Engineer: A tryptophan on a target loop stands out at this site, with several binder side chains gathered around it. The target is a cyclophilin-like domain-containing protein from a Myxococcales bacterium, and the design is a 64-residue minibinder.

Target sequence: MRSIRARRHSGFAVATLLSLGVAWAGPPATVQSSAGPTPKEQTVTRIHLIAGAQTFTAVLDDTRAARDFARLLPLDLTLSDYAGTEKVADLPRRLSTEGAPAAYAAAAGDLTYYAPWGNLAVFYKPFRSASGLVRLGHIQGGHVASLEGRVRVERVAAPR

Starting binder: SREERIKELKKEIKFLEKEMKKARDIKESGKPMTEEEKEFTSVPEFGEMLDAYLEAKEELEELE

In silico complex, binder last:
């Protein structure tokens, strides 16, 4: 248990694999055909975040924290900018982080939960790994930096 | 030396505990936060303190 990953690969090894690119002819036809797809239990949960005339759509992860978040909806939140990297709003209850990694490196567009304070955080710039940050889902498409102020968050009805 | 590193870590841990307690007191006060307080309690700044604290505790545990 070394403390950190200090890690840093020690030693700058440079084995550059050039790869890519070209046509890969995948090895086997790895075919997995289990076609049995029943779309039960694997539904994708989508939500809207509505700020004035703009509507953002996010897809929630299938995790305990994200399911707990979805059970709080609909919510009316006030998002405020913190530190130029994230928009933050309090949540009415804490979420379970069971099964989540101890830390997470946010990407722009991520919808996250910051467990030390129990709040929602929407990142609009990438951020390095931080302990206690848990991803809930990701906002599709647009520039989330404009997502601020009063925002209604609600689930999109699942198809029957 | 190992003894000097232990002293440095203990000093750093105390400093970080004090700073993190300030952040918690701000959040728990329930008052509107100033812009400086928002930044101090934000993931970029508070998260950096928390990560440094956890790392220092782990290193101290290995040395002691």
């Amino acid at each position: 248990m070394r403390s950190i990953r200090a890690r840093r690969h020690s030693g700058f090894a440079v084995a550059t694999l050039l790869s890519l690119g070209v046509a890969w002819a995948g090895p086997p036809a790895t075919v997995q055909s289990s076609a049995g797809p029943t779309p039960k239990e694997q539904t994708v949960t989508r939500i809207h975040l509505i700020a004035g005339a703009q509507t953002f759509t996010a897809v929630l992860d299938d995790t305990r924290a994200a399911r707990d978040f979805a059970r709080l909806l609909p919510l009316d939140l006030t998002l405020s900018d913190y530190a130029g990297t994230e928009k933050v709003a309090d949540l009415p209850r804490r979420l379970s982080t069971e099964g989540a990694p101890a830390a997470y490196a946010a990407a722009a567009g991520d919808l996250t939960y910051y467990a030390p304070w129990g709040n929602l955080a929407v990142f609009y710039k990438p951020f390095r790994s931080a302990s206690g940050l848990v991803r809930l889902g990701h906002i599709q498409g647009g520039h989330v930096a404009s997502l601020e102020g009063r925002v209604r968050v609600e689930r999109v009805a699942a198809p029957r | 030396s190992r003894e000097e590193r232990i002293k440095e870590l203990k000093k750093e841990i105390k400093f970080l505990e004090k700073e993190m307690k300030k952040a918690r007191d701000i959040k728990e006060s329930g008052k509107p936060m100033t812009e400086e307080e928002k930044e101090f309690t934000s993931v970029p700044e508070f998260g950096e303190m928390l990560d440094a604290y956890l790392e220092a505790k782990e290193e101290l545990e290995e040395l002691e």

How do they meet?

Analyst: The structures and binding changes are all computed, and none is measured. That tryptophan, target Trp117, touches binder Ala23, Arg24 and Lys27 in helix 1 and Phe46 in helix 3. Binder Met33, Lys38 and Ser42 rest against target Tyr82, while helix 3 also reaches target Glu86, Tyr114, Phe127 and Ser131.

Engineer: The first step pairs M33F with V43W. Loop residue Met33 touches target Tyr82, and Val43 in helix 3 meets target Glu86, Tyr114 and Phe127. Would dropping this pair mean missing a better binder?

Analyst: No, predicted binding declines sharply, and no reliable pose emerges. The larger rings may crowd the interface, though neither can be blamed alone.

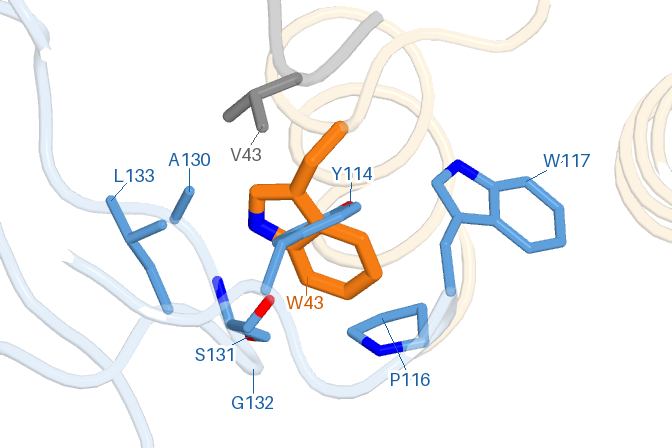
V43W is shown near target Tyr114, Pro116 and Trp117, with the old side chain gray, the new one orange and target residues blue. Dashes in these pictures mark polar contacts in a single prediction; the text counts only contacts that most of the models share.

Engineer: Binder Pro44 in helix 3 lies against target Ala83 and Phe127. Does P44S make the association less stable?

Analyst: No, the modelled association becomes far more stable, making this the running best. Ser44 keeps the Phe127 contact and gains a backbone hydrogen bond to target Arg128 as the pose shifts. Replacing proline frees the backbone, which may let the helix settle better.

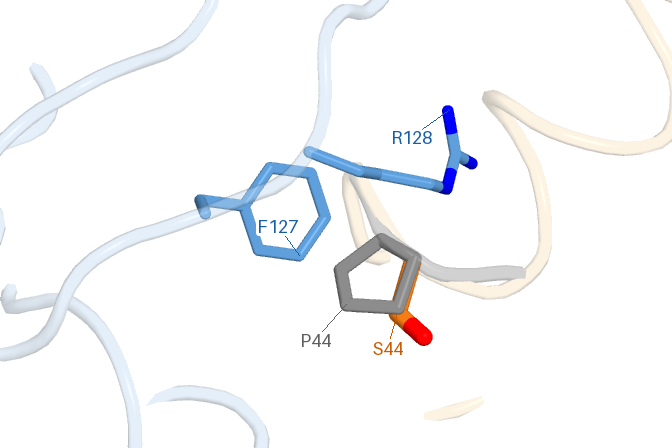
P44S is shown with target Phe127 and Arg128.

Engineer: Binder Thr41 in helix 2 makes a backbone hydrogen bond to target Trp117. Determine whether binding rises after T41R.

Analyst: No, it is predicted to fall. Arginine retains the bond and adds packing against Trp117 in a shifted pose, so the contacts don't explain the decline.

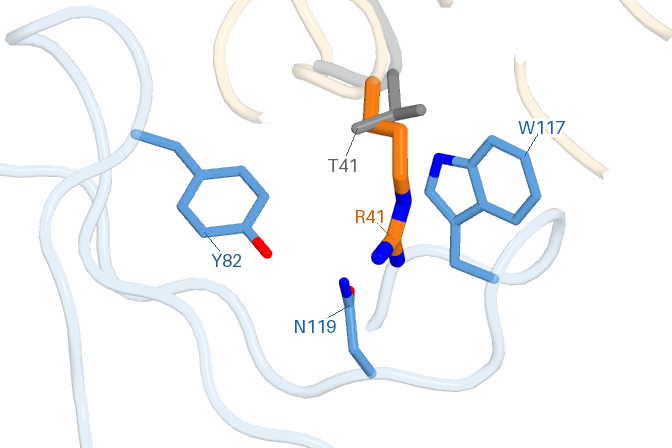
T41R is shown with target Tyr82, Trp117 and Asn119.

Engineer: Binder Lys38 in helix 2 leans on target Tyr82. If we introduce K38E, should we expect improvement?

Analyst: No, expect a decline. Glutamate only grazes target Asp81, Tyr82 and Ala83. Lysine's longer chain probably suits the ring better, and Asp81 may repel the new negative charge.

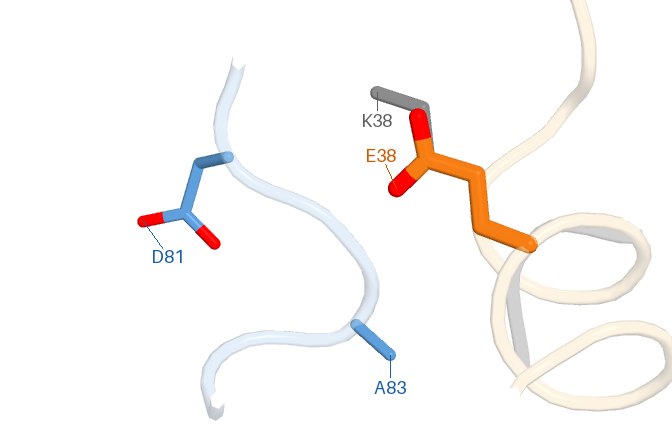
K38E is shown with target Asp81 and Ala83.

Engineer: Binder Glu45 in helix 3 has no lasting target contact. Label E45Q as gain, loss or neutral.

Analyst: Neutral, by prediction. Glutamine finds no partner either, so this charge seems dispensable. The running best still carries only P44S.

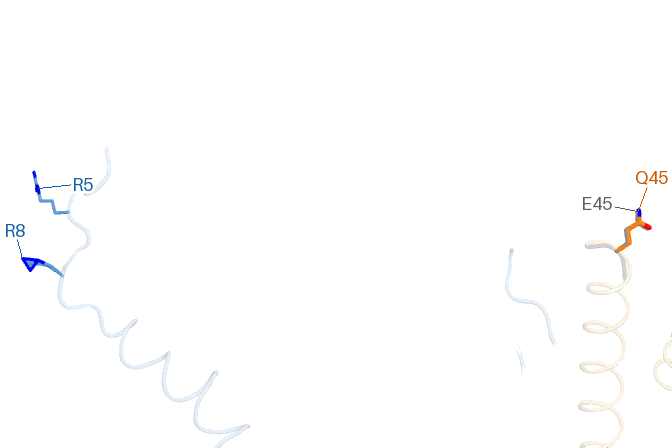
E45Q is shown with target Arg5 and Arg8.

Engineer: Binder Arg24 and Lys27 both press against target Trp117. Classify R24V with K27L: enhancing, neutral or detrimental?

Analyst: Strongly detrimental to predicted affinity, with no dependable pose. Long, flexible side chains may cover the indole ring in a way shorter, branched ones cannot, but the two substitutions aren't separated.

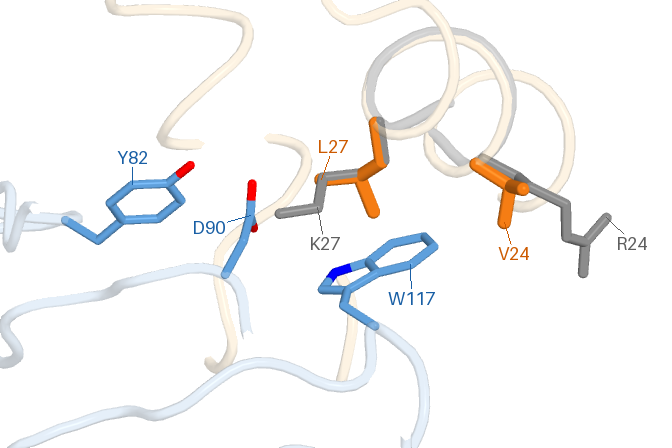
R24V and K27L are shown with target Tyr82, Asp90 and Trp117.

Engineer: The next step combines E19M, at a helix 1 position without steady contact, and K38L, at the lysine beside target Tyr82. Would I miss a better binder by dropping it?

Analyst: No, drop it; computed binding declines. Met19 stays unengaged, Leu38 still touches Tyr82, and binder Thr41 gains a hydrogen bond to that tyrosine. These contacts leave the loss unexplained.

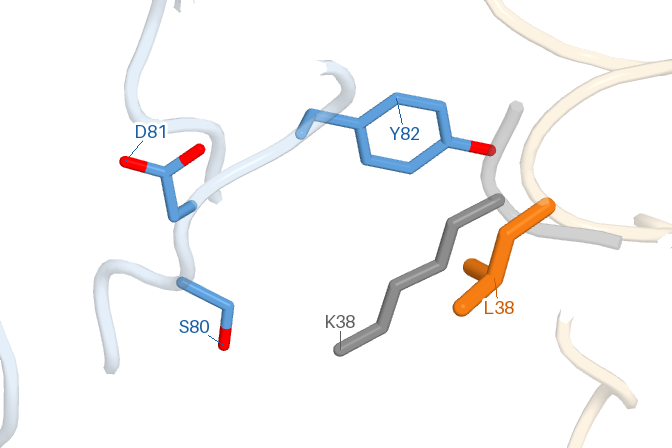
K38L is shown with target Ser80, Asp81 and Tyr82.

Engineer: Binder Glu55 in helix 3 just brushes target Ala13. Does E55M destabilize the association?

Analyst: No, predicted stability is about the same. Methionine makes no persistent contact, suggesting a peripheral position.

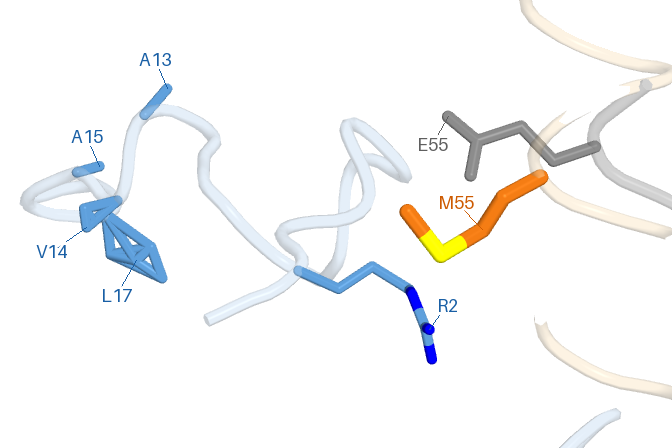
E55M is shown with target Ala13, Val14 and Ala15.

Engineer: Now E19M, at that unengaged position, accompanies L50F in helix 3, where leucine lightly touches target Tyr114, Pro116 and Ser131. Does binding rise?

Analyst: No, it stays flat in the prediction, and neither is kept. Phe50 sits against Pro116 and Ser131 without evident benefit, while Met19 remains free. That hints that K38L is the costly half of the earlier pair.

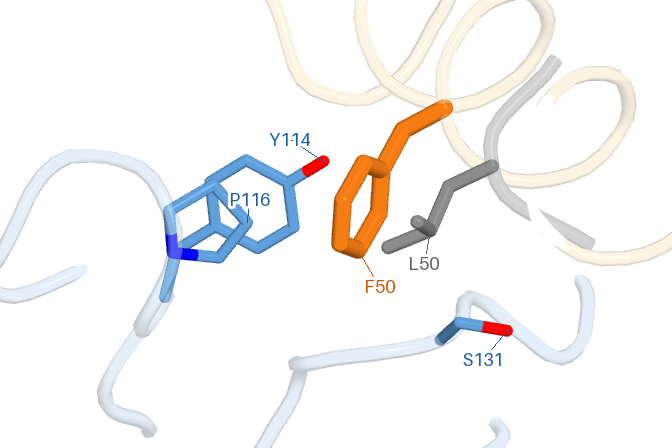
L50F is shown with target Tyr114, Pro116 and Ser131.

Engineer: In binder helix 3, Gly47 scarcely reaches target Tyr114 and Arg128, while Glu48 forms a salt bridge with that arginine. Should we expect improvement from G47A with E48I?

Analyst: Yes, improvement is expected, and both join P44S in the running best. Ala47 nestles against target Tyr114 and Phe127, with a backbone hydrogen bond to Tyr114. Ile48 gives up the bridge and only skims Phe127 and Arg128. In the shifted pose, binder Lys27 forms a salt bridge with target Asp90, and binder Ser44 gains a backbone hydrogen bond to target Glu86. Alanine may fill a small gap and steady the helix, but neither substitution can take sole credit.

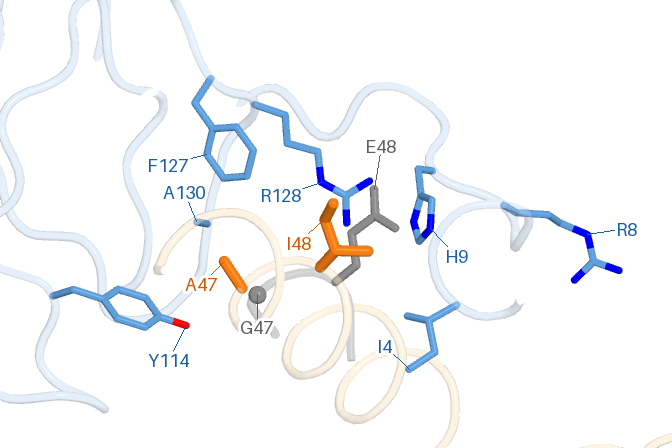
G47A and E48I are shown with target Tyr114, Phe127 and Arg128.

Engineer: The binder's own Arg5, in helix 1, has no regular target partner. Is R5H a gain, a loss or neutral?

Analyst: Neutral for predicted binding. Histidine also lacks a partner, which probably explains it, and it isn't carried forward.

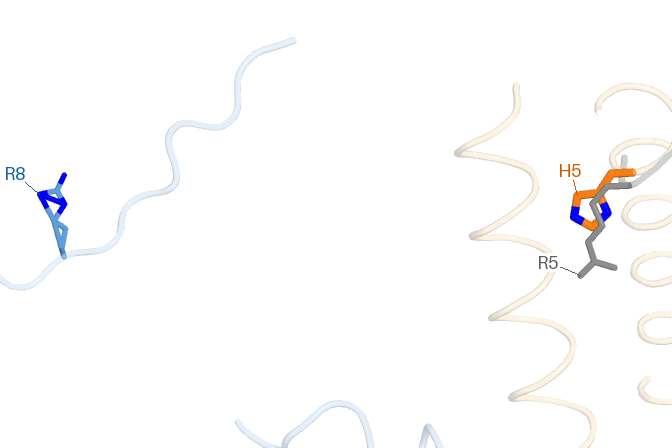
Binder substitution R5H is shown with target Arg8.

Engineer: Binder Phe46 fits against target Tyr114, Pro116 and Trp117. How would you classify the effect of F46M on affinity?

Analyst: Highly detrimental, as modelled. Methionine still meets Tyr114 and Trp117 but loses Pro116. A flat, rigid ring likely fills the space among these target rings better than a flexible chain.

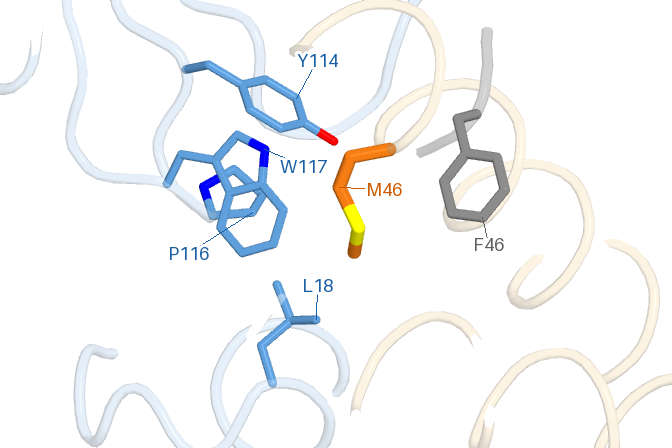
F46M is shown with target Tyr114, Pro116 and Trp117.

Engineer: R5E and E45G change two binder positions with no sustained target contact. If I skip this variant, do I miss a better binder?

Analyst: No, it is predicted to bind about the same. Neither new residue engages the target. The pose shifts and binder Met33 leaves target Tyr82, apparently at little cost.

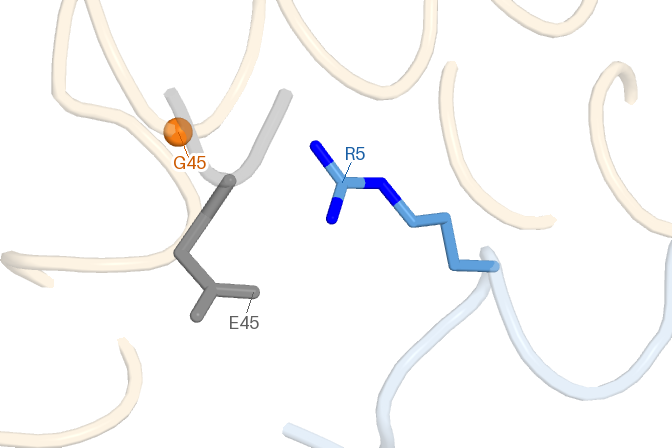
E45G is shown with target Arg5.

Engineer: Binder Phe40 in helix 2 touches target Met1, and Asp51 in helix 3 hydrogen-bonds to the backbone and side chain of target Ser131. Does F40W with D51Y make the association less stable?

Analyst: Yes, far less stable in the prediction. Neither replacement holds a steady contact. Losing the Ser131 bonds is a plausible cause, though the lost Met1 packing may contribute.

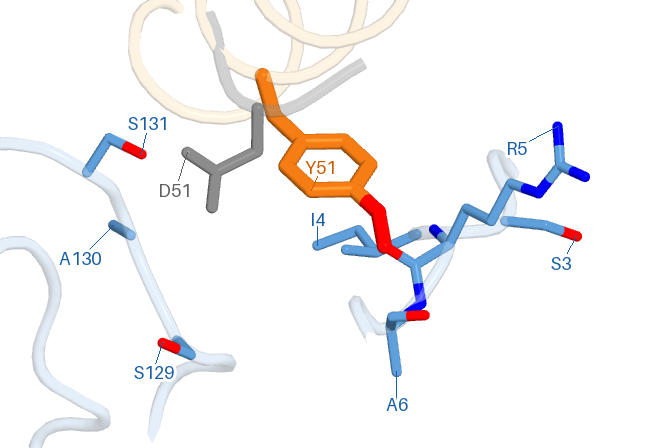
D51Y is shown with target Ser129, Ala130 and Ser131.

Engineer: Binder Glu39 in helix 2 has a salt bridge to target Arg5. Determine whether E39A raises binding.

Analyst: No, computed binding stays level, so the running best stands. Alanine loses the bridge and only grazes target Tyr82. Water may compete for those charges, leaving the bridge worth little.

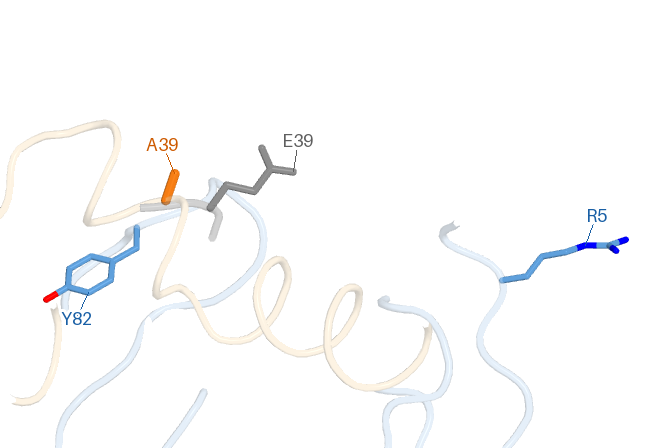
E39A is shown with target Arg5 and Tyr82.

Engineer: Binder Ala23 sits against target Trp117. Should we expect A23F to improve the binder?

Analyst: No, expect a large decline. Phenylalanine hardly touches Trp117, and binder Met33 loses target Tyr82, although binder Val43 gains target Val88. The space beside the tryptophan probably fits a methyl group but not a ring.

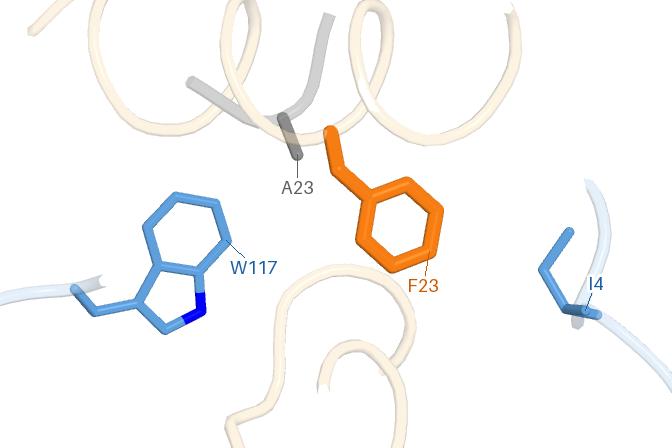
A23F is shown with target Ile4 and Trp117.

Engineer: Binder Glu36 in helix 2 brushes target Met1, and binder Glu45 has no steady partner. What label does E36R with E45Q get?

Analyst: Neutral, as predicted binding goes. Neither new side chain settles on the target, so their charges probably matter little. Neither is kept.

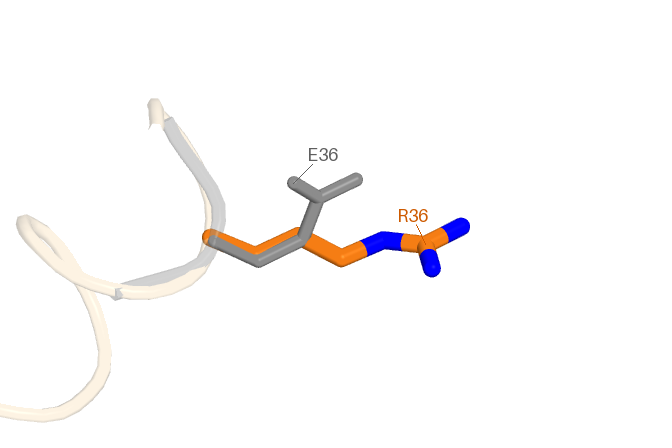
E36R is shown with no target residue near enough to draw.

Engineer: Binder Lys38 rests on target Tyr82, while loop residue Ser42 now only skims target Tyr82, Ala83, Glu86 and Trp117. Classify K38M with S42R.

Analyst: Detrimental to modelled affinity. Arg42 lies against Tyr82, but Met38 has no stable contact and binder Met33 loses that ring. Every variant replacing Lys38 declines, which suggests the lysine matters, although S42R could share the blame here.

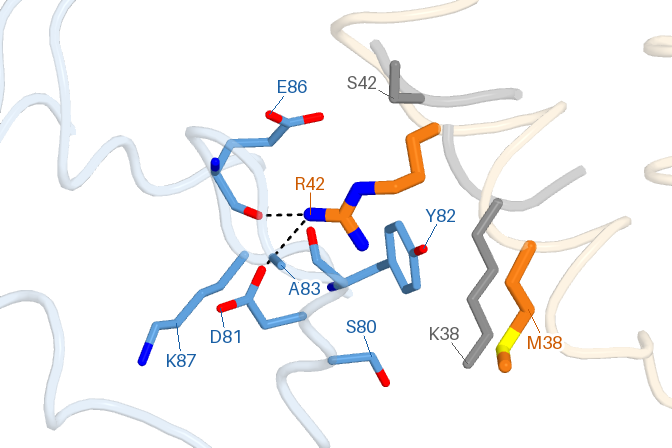
K38M and S42R are shown with target Asp81, Tyr82 and Glu86.

Engineer: E45D changes the unpartnered binder glutamate, and D51I changes the aspartate bonded to target Ser131. Would dropping this pair cost me a better binder?

Analyst: No, predicted binding falls steeply. Asp45 gains a salt bridge to target Arg5 and Ile51 contacts target Arg128 and Ala130, but the Ser131 bonds vanish. Both variants replacing Asp51 fare far worse, pointing to those bonds, though neither isolates it.

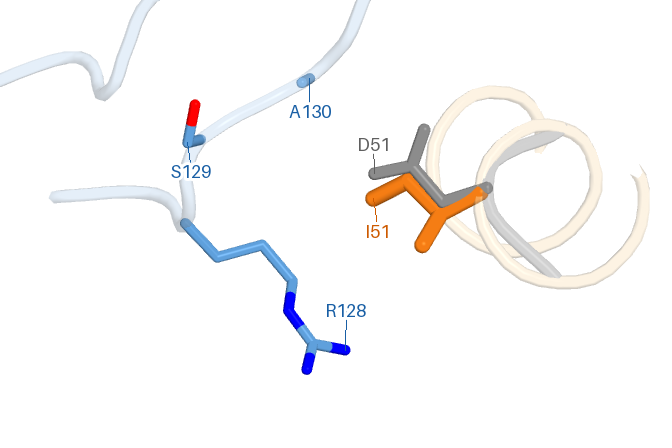
D51I is shown with target Arg128, Ser129 and Ala130.

Engineer: Which design is best overall?

Analyst: The one carrying P44S, G47A and E48I. It is predicted to bind far better than the start, and its interface is modelled with confidence.

Final binder: SREERIKELKKEIKFLEKEMKKARDIKESGKPMTEEEKEFTSVSEFAIMLDAYLEAKEELEELE

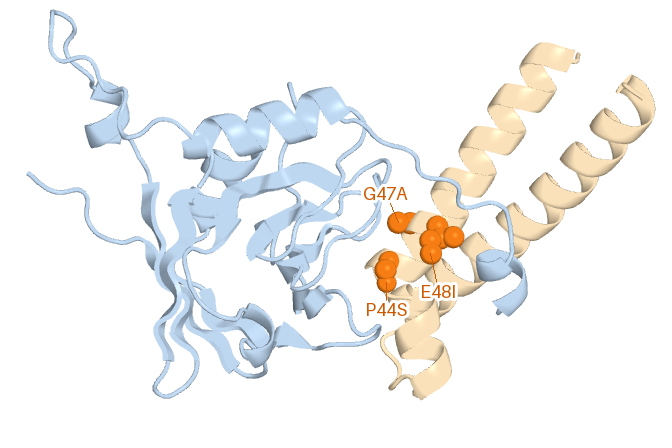
The whole final complex shows the target in pale blue and the binder in pale orange, with Ser44, Ala47 and Ile48 side chains as orange spheres.

Engineer: What does this target want from a binder?

Analyst: Around target Trp117, the predictions favor a small side chain at binder position 23, the long Arg24 and Lys27 pair, and an aromatic ring at 46 that also reaches target Tyr114 and Pro116. Along binder helix 3, they favor serine over proline at 44, near target Glu86 and Phe127, and Ala47 together with Ile48. They also support keeping binder Val43 against target Glu86 and Tyr114, Asp51 for hydrogen bonds to target Ser131, and Lys38 beside target Tyr82.

Binder positions 5, 36, 39, 45, 50 and 55 tolerate some change without predicted gain. The predictions argue against bulk at 23, large rings at 33 and 43 together, arginine at 41, and hydrophobic replacements for Lys38, Asp51 or the Arg24 and Lys27 pair.